# Fitting a nanobody to a spirochaete PIN domain

An exposed β-strand poses a mixed chemical problem: its backbone needs hydrogen-bond partners, while its aliphatic side chains favor cover from water. The site on this target, a PIN domain-containing protein from Spirochaetales, combined such strands with nearby charged residues. All structures and outcomes here came from computation, and none was checked by experiment.

Target sequence: MIAVIDVSSAAQILLQTPKKEKFETALRKAKLILSPDLYVSELSNTLWKFCTKKIYSEAECLRFVEDGLGYIDSFTDSKELWKEAFGEAVKNKHPVYDMLYAVLARRNDGILITNDGDLAKICEKLSIKYCF

Starting nanobody: QVQLVESGGGLVQAGGSLRLSCAASGSIFSDYNMGWYRQAPGKERELVAAILVGDDRRYYADSVKGRFTISRDNAKNTVYLQMNSLKPEDTAVYYCAAMRPGRRLGYWGQGTQVTVSS

Folding the sequences together gives this model.
Amino acid sequence: MIAVIDVSSAAQILLQTPKKEKFETALRKAKLILSPDLYVSELSNTLWKFCTKKIYSEAECLRFVEDGLGYIDSFTDSKELWKEAFGEAVKNKHPVYDMLYAVLARRNDGILITNDGDLAKICEKLSIKYCF
Amino acid sequence: QVQLVESGGGLVQAGGSLRLSCAASGSIFSDYNMGWYRQAPGKERELVAAILVGDDRRYYADSVKGRFTISRDNAKNTVYLQMNSLKPEDTAVYYCAAMRPGRRLGYWGQGTQVTVSS
């Protein structure tokens, strides 16, 4: 099974929340793990917020970013995804950013691993497999 | 200790075809995703195609879908990449790789140059 993971679910694993086990199990079942290149920027920014709020040290946040990047076997260039993602974003009134993850999963007949409830509902409508 | 040796690279005109081969030494086919990566000058190495361990499911990058076909011959311990309808943007060094799922442990070949002229 090919999986696509977004930052919302990756953060649950990295920060060891109660949802960690569910998402970690889905990753372990995957034979190939993909994400859009946006994942790098989103993950970095999410951990930067924890660092600036002093919830974690700079060193800890850098380690979390490195670990979260290490989950991904291959990043897909947004230039390959943007047109399909834009079309779905218009149809579903949902941000293009999130649709990049969903369309990548659909293109690969894969599962989207997400902690975003609105994105999960869109996956249901679009018959895209998901773990929420 | 595994060695991967690529062959079949070269110069080809746009629209042409090329077949890459990767001969593996050692007993690894059943435990690894076998795949092809490429790296163009100034760019990061990207996964182009893979045969996934277990179920022989095949993955292709969107930029090569419909043009490239990955296959393997278990008797010869060899993986192939058939590249059709080649474009100048396919120009890169192509690397064979064997990668364990989830563990990131892997073996790499030394690469073979593919150059597609206009």

Numbering ran sequentially along each chain, without an antibody scheme. Every mutation was in the binder, and each mutant was built from and compared with the best design so far, called the template.

## V53→I, P101→Y and R104→H

V53 in CDR2 hydrogen-bonded through its backbone to target K31, against which both it and CDR3's P101 packed. R104 bonded to the backbone of target G70. With these mutations, the binder was predicted to bind far less avidly. No reliable pose emerged to explain why, and the starting design remained the template.

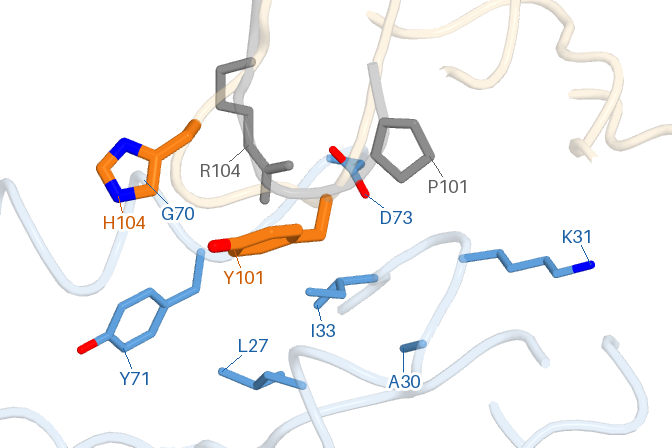
P101→Y and R104→H near target K31 and G70, with old side chains gray, new ones orange and target residues blue. The close-ups each come from a single predicted structure, whose polar contacts are dashed; the text goes by what most predictions agree on, which may be fewer bonds.

## L52→I, D55→N and Y59→H

In CDR2, L52 lay against target I2 and L32, D55 formed a salt bridge with target K31, and Y59 covered target L32 and L34. The mutant was predicted to be a much poorer binder. Its placement was uncertain, though losing a charge and reshaping the hydrophobic cover could both have hurt.

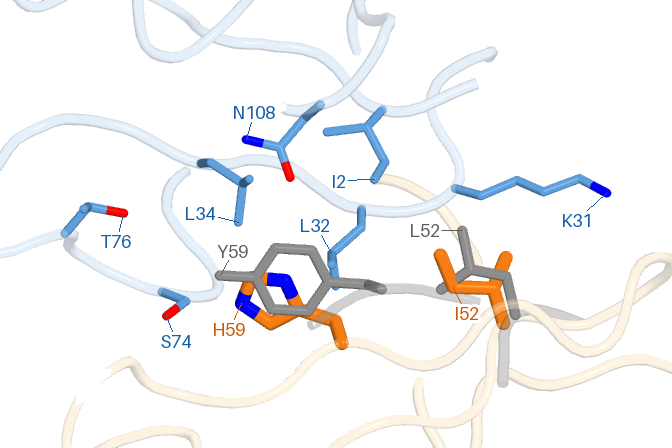
Y59→H and L52→I beside target I2, L32 and L34.

## R58→T, M99→I and G102→F

Neither R58 in CDR2 nor M99 and G102 in CDR3 touched the target consistently. When these mutations were introduced, predicted binding improved, and the mutant became the template.

F102 settled against target E24, L27, R28 and Y71, while T58 and I99 made no lasting contact. Binder L52 gained target K31 and Y59 gained target S74, although binder D62 lost its salt bridge to target R107. Burying a ring against this largely helical patch plausibly helped, but its contribution was not isolated.

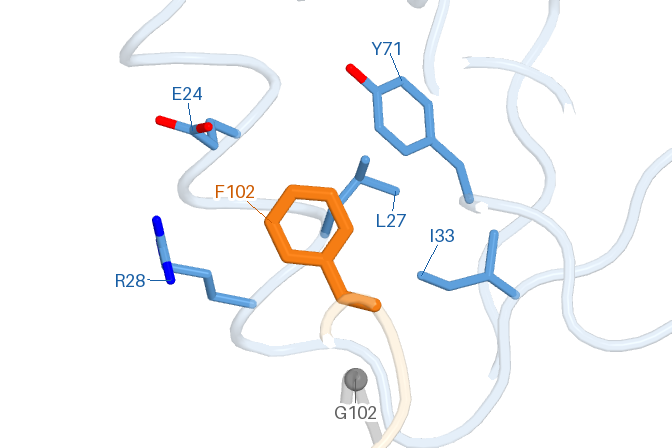
G102→F beside target E24, L27, R28 and Y71.

## S30→N and N33→T

In CDR1, S30 had no steady partner, and N33 hydrogen-bonded to the backbone of target K31. In this mutant, the modelled interaction was strengthened, so both mutations were carried forward.

T33 kept the bond, N30 stayed unengaged, and binder P101 gained contact with target L32 and D73. Threonine's shorter reach may have let the neighboring loop sit closer.

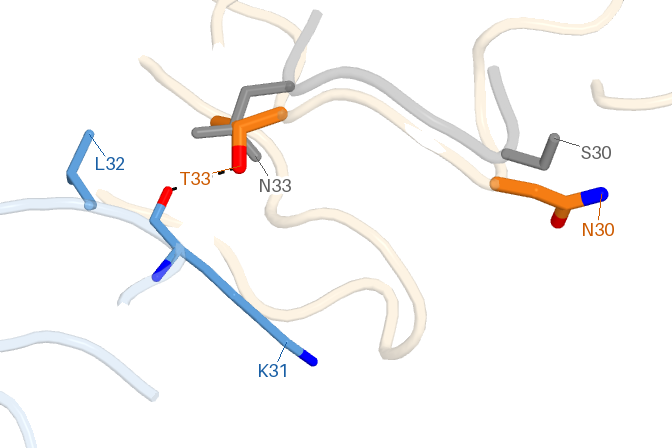
N33→T and S30→N with target K31 and L32.

## A50→L and F102→I

A50 in CDR2 touched target L32, and F102 occupied the helical patch. The pair made predicted binding much weaker and was discarded. The model could not place the binder reliably. Leucine may have crowded the strand, or isoleucine may have poorly replaced the flat ring.

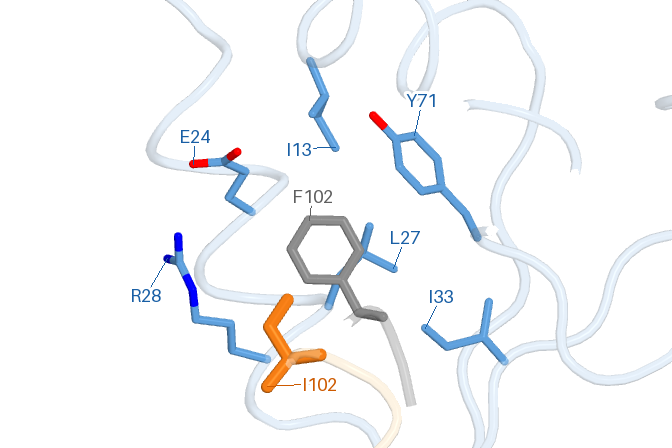
F102→I, laid onto the template's pose, near target L27 and Y71.

## R100→G and P101→G

In CDR3, R100 lacked a steady contact, whereas P101 rested on target K31, L32, I33 and D73. With both as glycine, the binder was expected to bind more avidly, and this became the template.

G100 made no lasting contact and G101 only grazed target I33. However, binder framework residue Y37 now bonded to the backbone of target D73, and binder R103 formed a salt bridge with target E24. A more flexible loop may have let these other residues reach their partners.

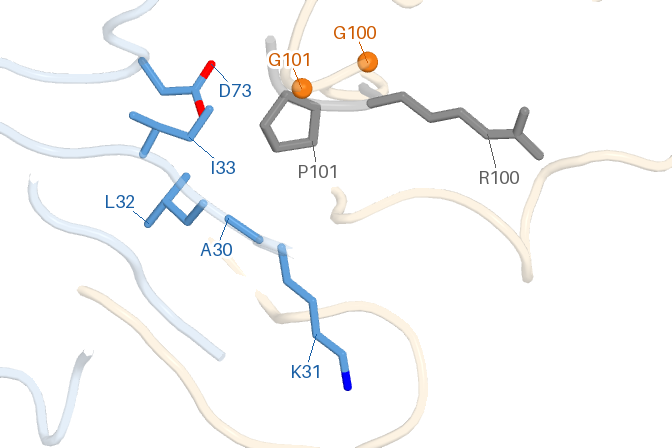
P101→G and R100→G near target K31, I33 and D73.

## T33→N and I99→L

T33 bonded to the backbone of target K31, and I99 by now leaned on target D73. The mutant was predicted to bind far more poorly than the template.

N33 retained the bond, but L99 merely brushed target L32. Binder Y37 lost its bond to target D73, and V53 its packing on target K31. Removing β-branched side chains may have shifted the fit.

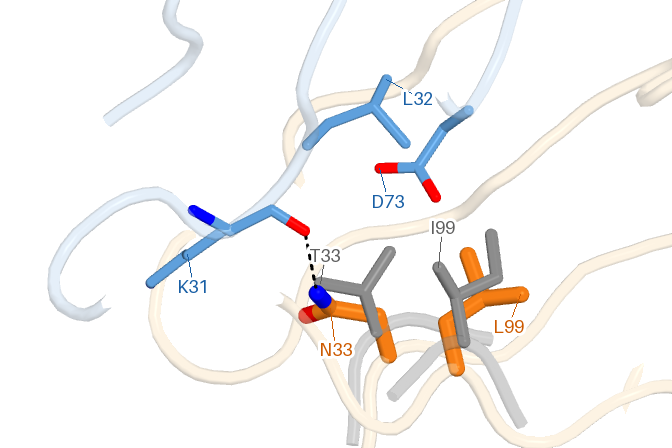
T33→N and I99→L with target K31, L32 and D73.

## T33→N and G101→P

Both mutations restored starting residues, replacing T33, bonded to target K31, and G101, which skimmed target I33. When they were introduced, predicted binding declined sharply.

N33 still made the bond, and P101 found no steady partner. Binder R57 and F102 even gained contact with target I2 and I33, respectively, so the contacts did not explain the decline.

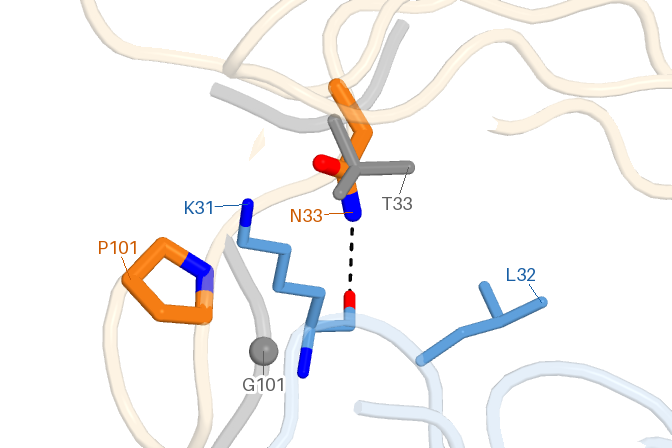
T33→N and G101→P near target K31 and L32.

## Y59→S and F102→L

Y59 covered target L32 and L34, while F102 lay on the helical patch. In this mutant, the computed interaction was greatly weakened.

S59 scarcely reached target L32, and binder framework residue L47 lost contact with it. L102 kept target E24, L27 and Y71 but missed R28. The smaller side chains probably left too much surface uncovered.

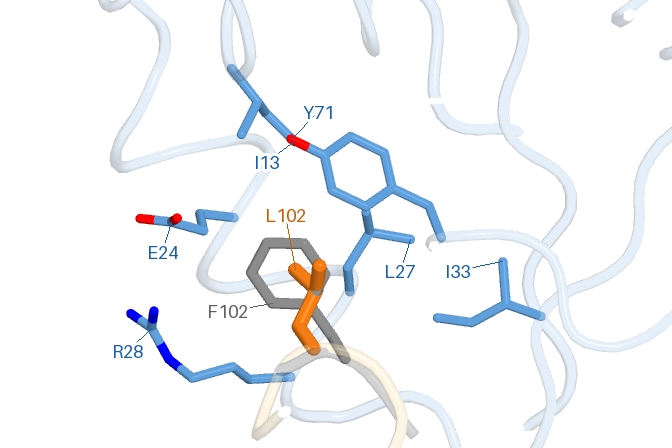
F102→L beside target E24, L27, R28 and Y71.

## T33→N, V53→S and G100→P

T33 and V53 both hydrogen-bonded to target K31, with V53 also packing against it; G100 had no stable partner. These mutations made predicted binding far weaker.

Both bonds survived, and N33 took over the packing that S53 gave up. P100 grazed target D73, whose bond to binder Y37 disappeared. Proline may have constrained CDR3 unfavorably, though either accompanying mutation could have contributed.

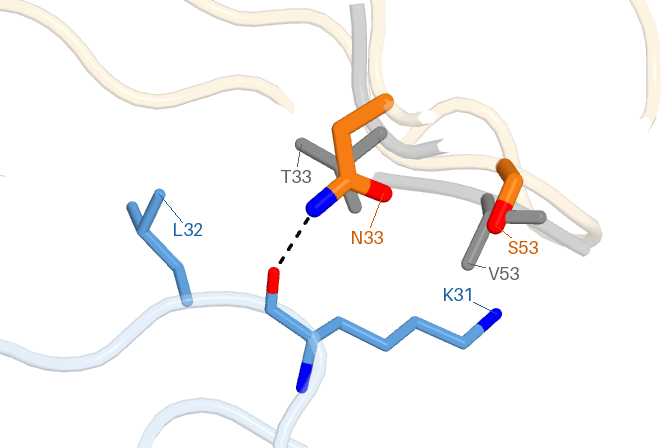
T33→N and V53→S beside target K31 and L32.

## V53→T and F102→R

V53 held target K31, and F102 covered the patch around target L27. With these mutations, the binder was predicted to bind less avidly.

T53 preserved valine's contacts, but R102 did not settle on the target. The salt bridges from binder D55 to target K31 and binder R103 to target E24 were lost. A flexible cation was probably a poor substitute for a ring beside positively charged target R28.

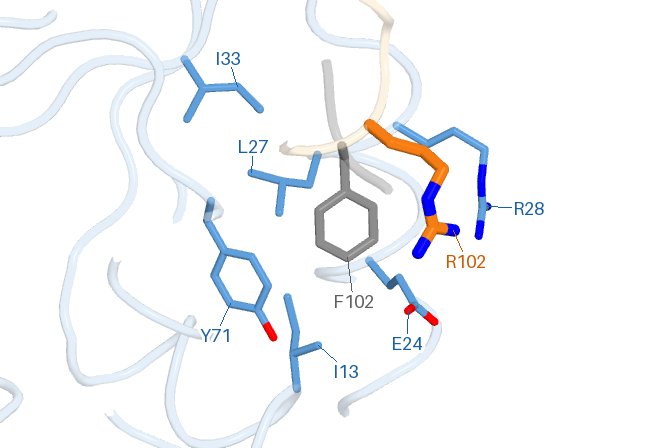
F102→R near target E24, L27 and R28.

## T33→I and F102→W

T33 bonded to the backbone of target K31, and F102 packed on the helical patch. The mutant was expected to be a far poorer binder.

W102 kept the ring's contacts and added target I13 and I33. Binder I33 packed on target K31 and L32 but had no hydroxyl to bond with, and binder V53 lost its hold on K31 entirely. Extra hydrophobic contact apparently could not offset the lost hydrogen bonds.

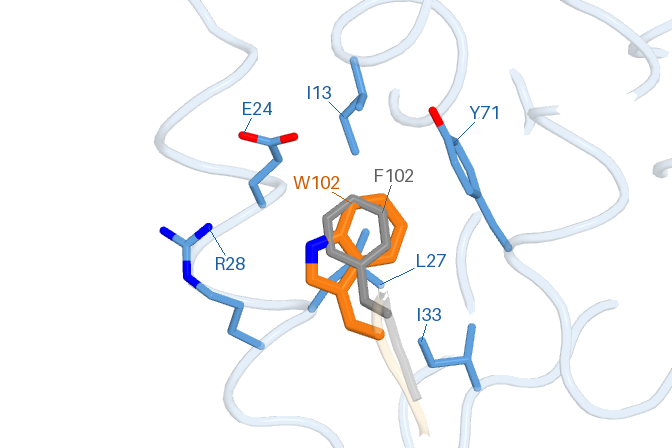
F102→W among target I13, L27, I33 and Y71.

## R57→G and Y59→R

R57 in CDR2 only brushed target N108 and D109, while Y59 covered target L32 and L34. When these mutations entered the template, predicted binding declined.

G57 lost contact. R59 still lay across both leucines and bonded to target T76, and binder D56 replaced D55 in the salt bridge to target K31. Arginine's long chain may have only partly mimicked the ring, or glycine may have loosened CDR2.

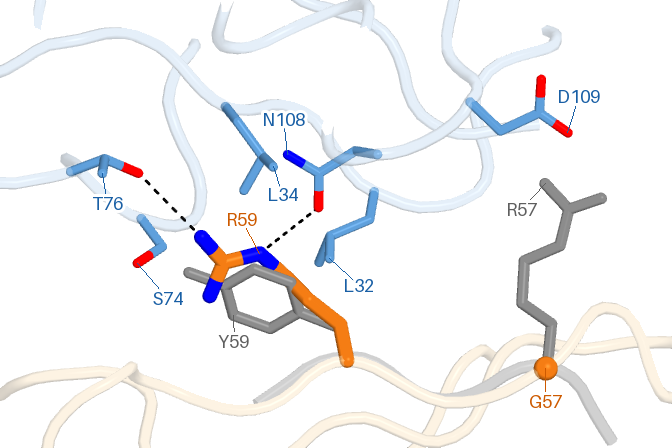
Y59→R and R57→G near target L32, L34, T76 and N108.

## R57→N, Y59→E and R103→K

R57 skimmed target N108 and D109, Y59 covered the strand leucines, and R103 paired with target E24 while hydrogen-bonding to target Y71. In this mutant, the modelled interaction was severely weakened.

N57 made no steady contact, E59 reached only target L32, and binder L47 lost that leucine. K103 kept the salt bridge but not the Y71 bond. A carboxylate likely suited the hydrophobic surface poorly, and lysine lacked arginine's spread of hydrogen-bond donors.

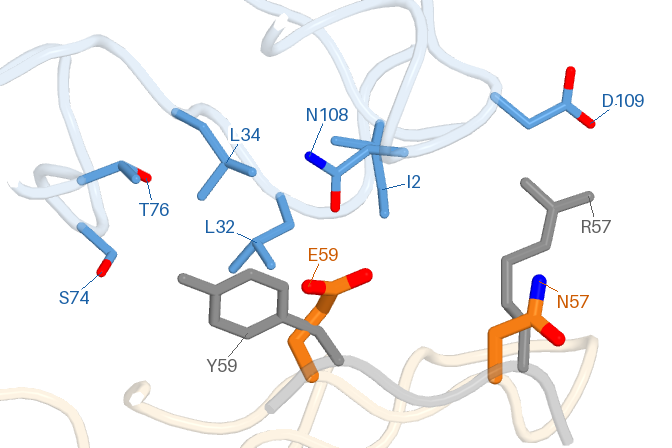
Y59→E and R57→N near target L32, L34 and N108.

## L52→Q, F102→K and R103→V

L52 packed on target I2, K31 and L32, F102 on the helical patch, and R103 engaged target E24 and Y71. These mutations made predicted binding much weaker. No dependable pose was found, plausibly because polar groups replaced hydrophobic ones and valine could not form a salt bridge.

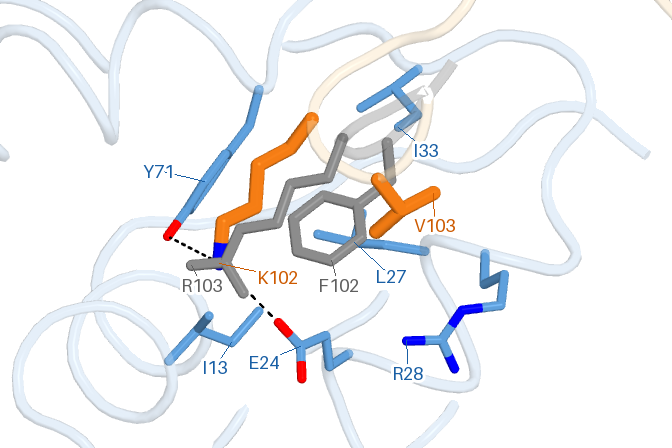
F102→K and R103→V near target E24, L27 and Y71.

## R57→S and G101→F

R57 lightly touched target N108 and D109, as G101 did target I33. With this pair, the binder was expected to bind less avidly.

S57 had no lasting partner. F101 packed on target K31, which lost its salt bridge to binder D55, and contact with target I2 passed from binder L52 to Y59. The added ring may have disturbed the arrangement around the lysine.

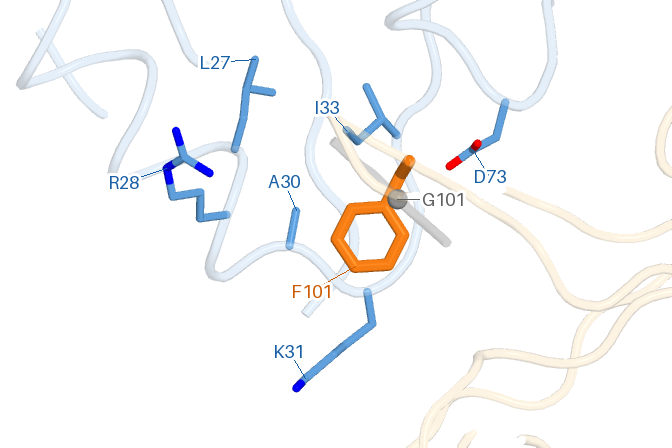
G101→F beside target K31, I33 and D73.

## T33→A and F102→L

T33 supplied a hydrogen bond to target K31, and F102 a ring for the helical patch. The mutant was predicted to be much poorer than the template. Without a trustworthy pose, the missing hydroxyl and missing ring both remained possible causes.

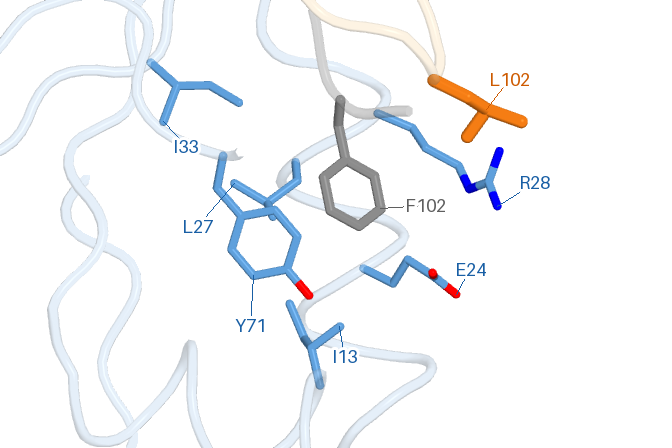
F102→L near target L27, R28 and Y71.

## T33→N and V53→S

T33 and V53 flanked target K31, each hydrogen-bonding to it. When both were replaced, predicted binding fell steeply.

N33 and S53 kept those bonds, and serine added another, but its packing on the lysine was lost as N33 gained some. Binder D55 lost its salt bridge to target K31, and L52 its contact with target I2. Hydrogen bonding alone apparently could not replace a close fit.

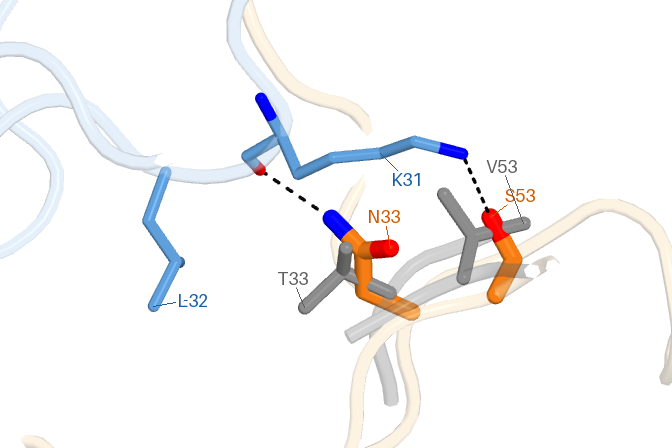
T33→N and V53→S with target K31 and L32.

## The final design

The best design was the R100→G, P101→G mutant, which also carried S30→N, N33→T, R58→T, M99→I and G102→F. Its interface was modelled with confidence, and its predicted binding was far better than the starting nanobody's.

Final nanobody: QVQLVESGGGLVQAGGSLRLSCAASGSIFNDYTMGWYRQAPGKERELVAAILVGDDRTYYADSVKGRFTISRDNAKNTVYLQMNSLKPEDTAVYYCAAIGGFRRLGYWGQGTQVTVSS

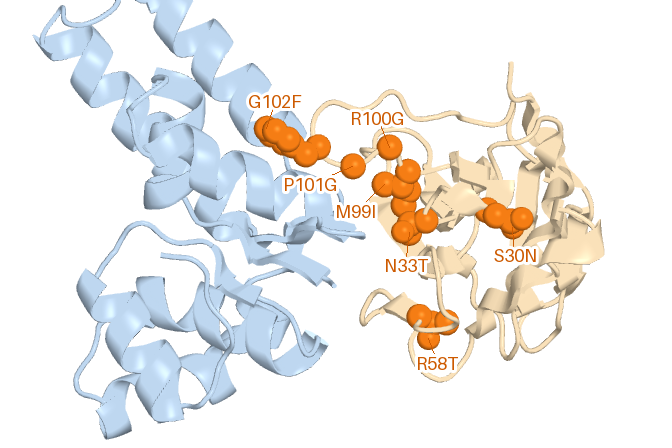
The final complex, with the target pale blue, the binder pale orange and side chains that differ from the start as orange spheres.

## What the predictions favored

Around target K31, the predictions favored a small hydroxyl at binder position 33, valine at 53 and an acid at 55. Target L32 and its neighbors suited hydrophobic cover from binder L47, A50, L52 and Y59. The patch of target E24, L27, R28 and Y71 suited phenylalanine at binder position 102, with R103 supplying both charge and hydrogen bonding. Binder glycines at 100 and 101 seemed to allow that fit, while Y37 and I99 met target D73.

The predictions disfavored replacing binder T33 or F102, putting small or charged residues at 59, and returning proline to CDR3. Because mutations always came in groups, these preferences remained inferences, but additional contacts repeatedly failed to compensate for disturbing the existing fit.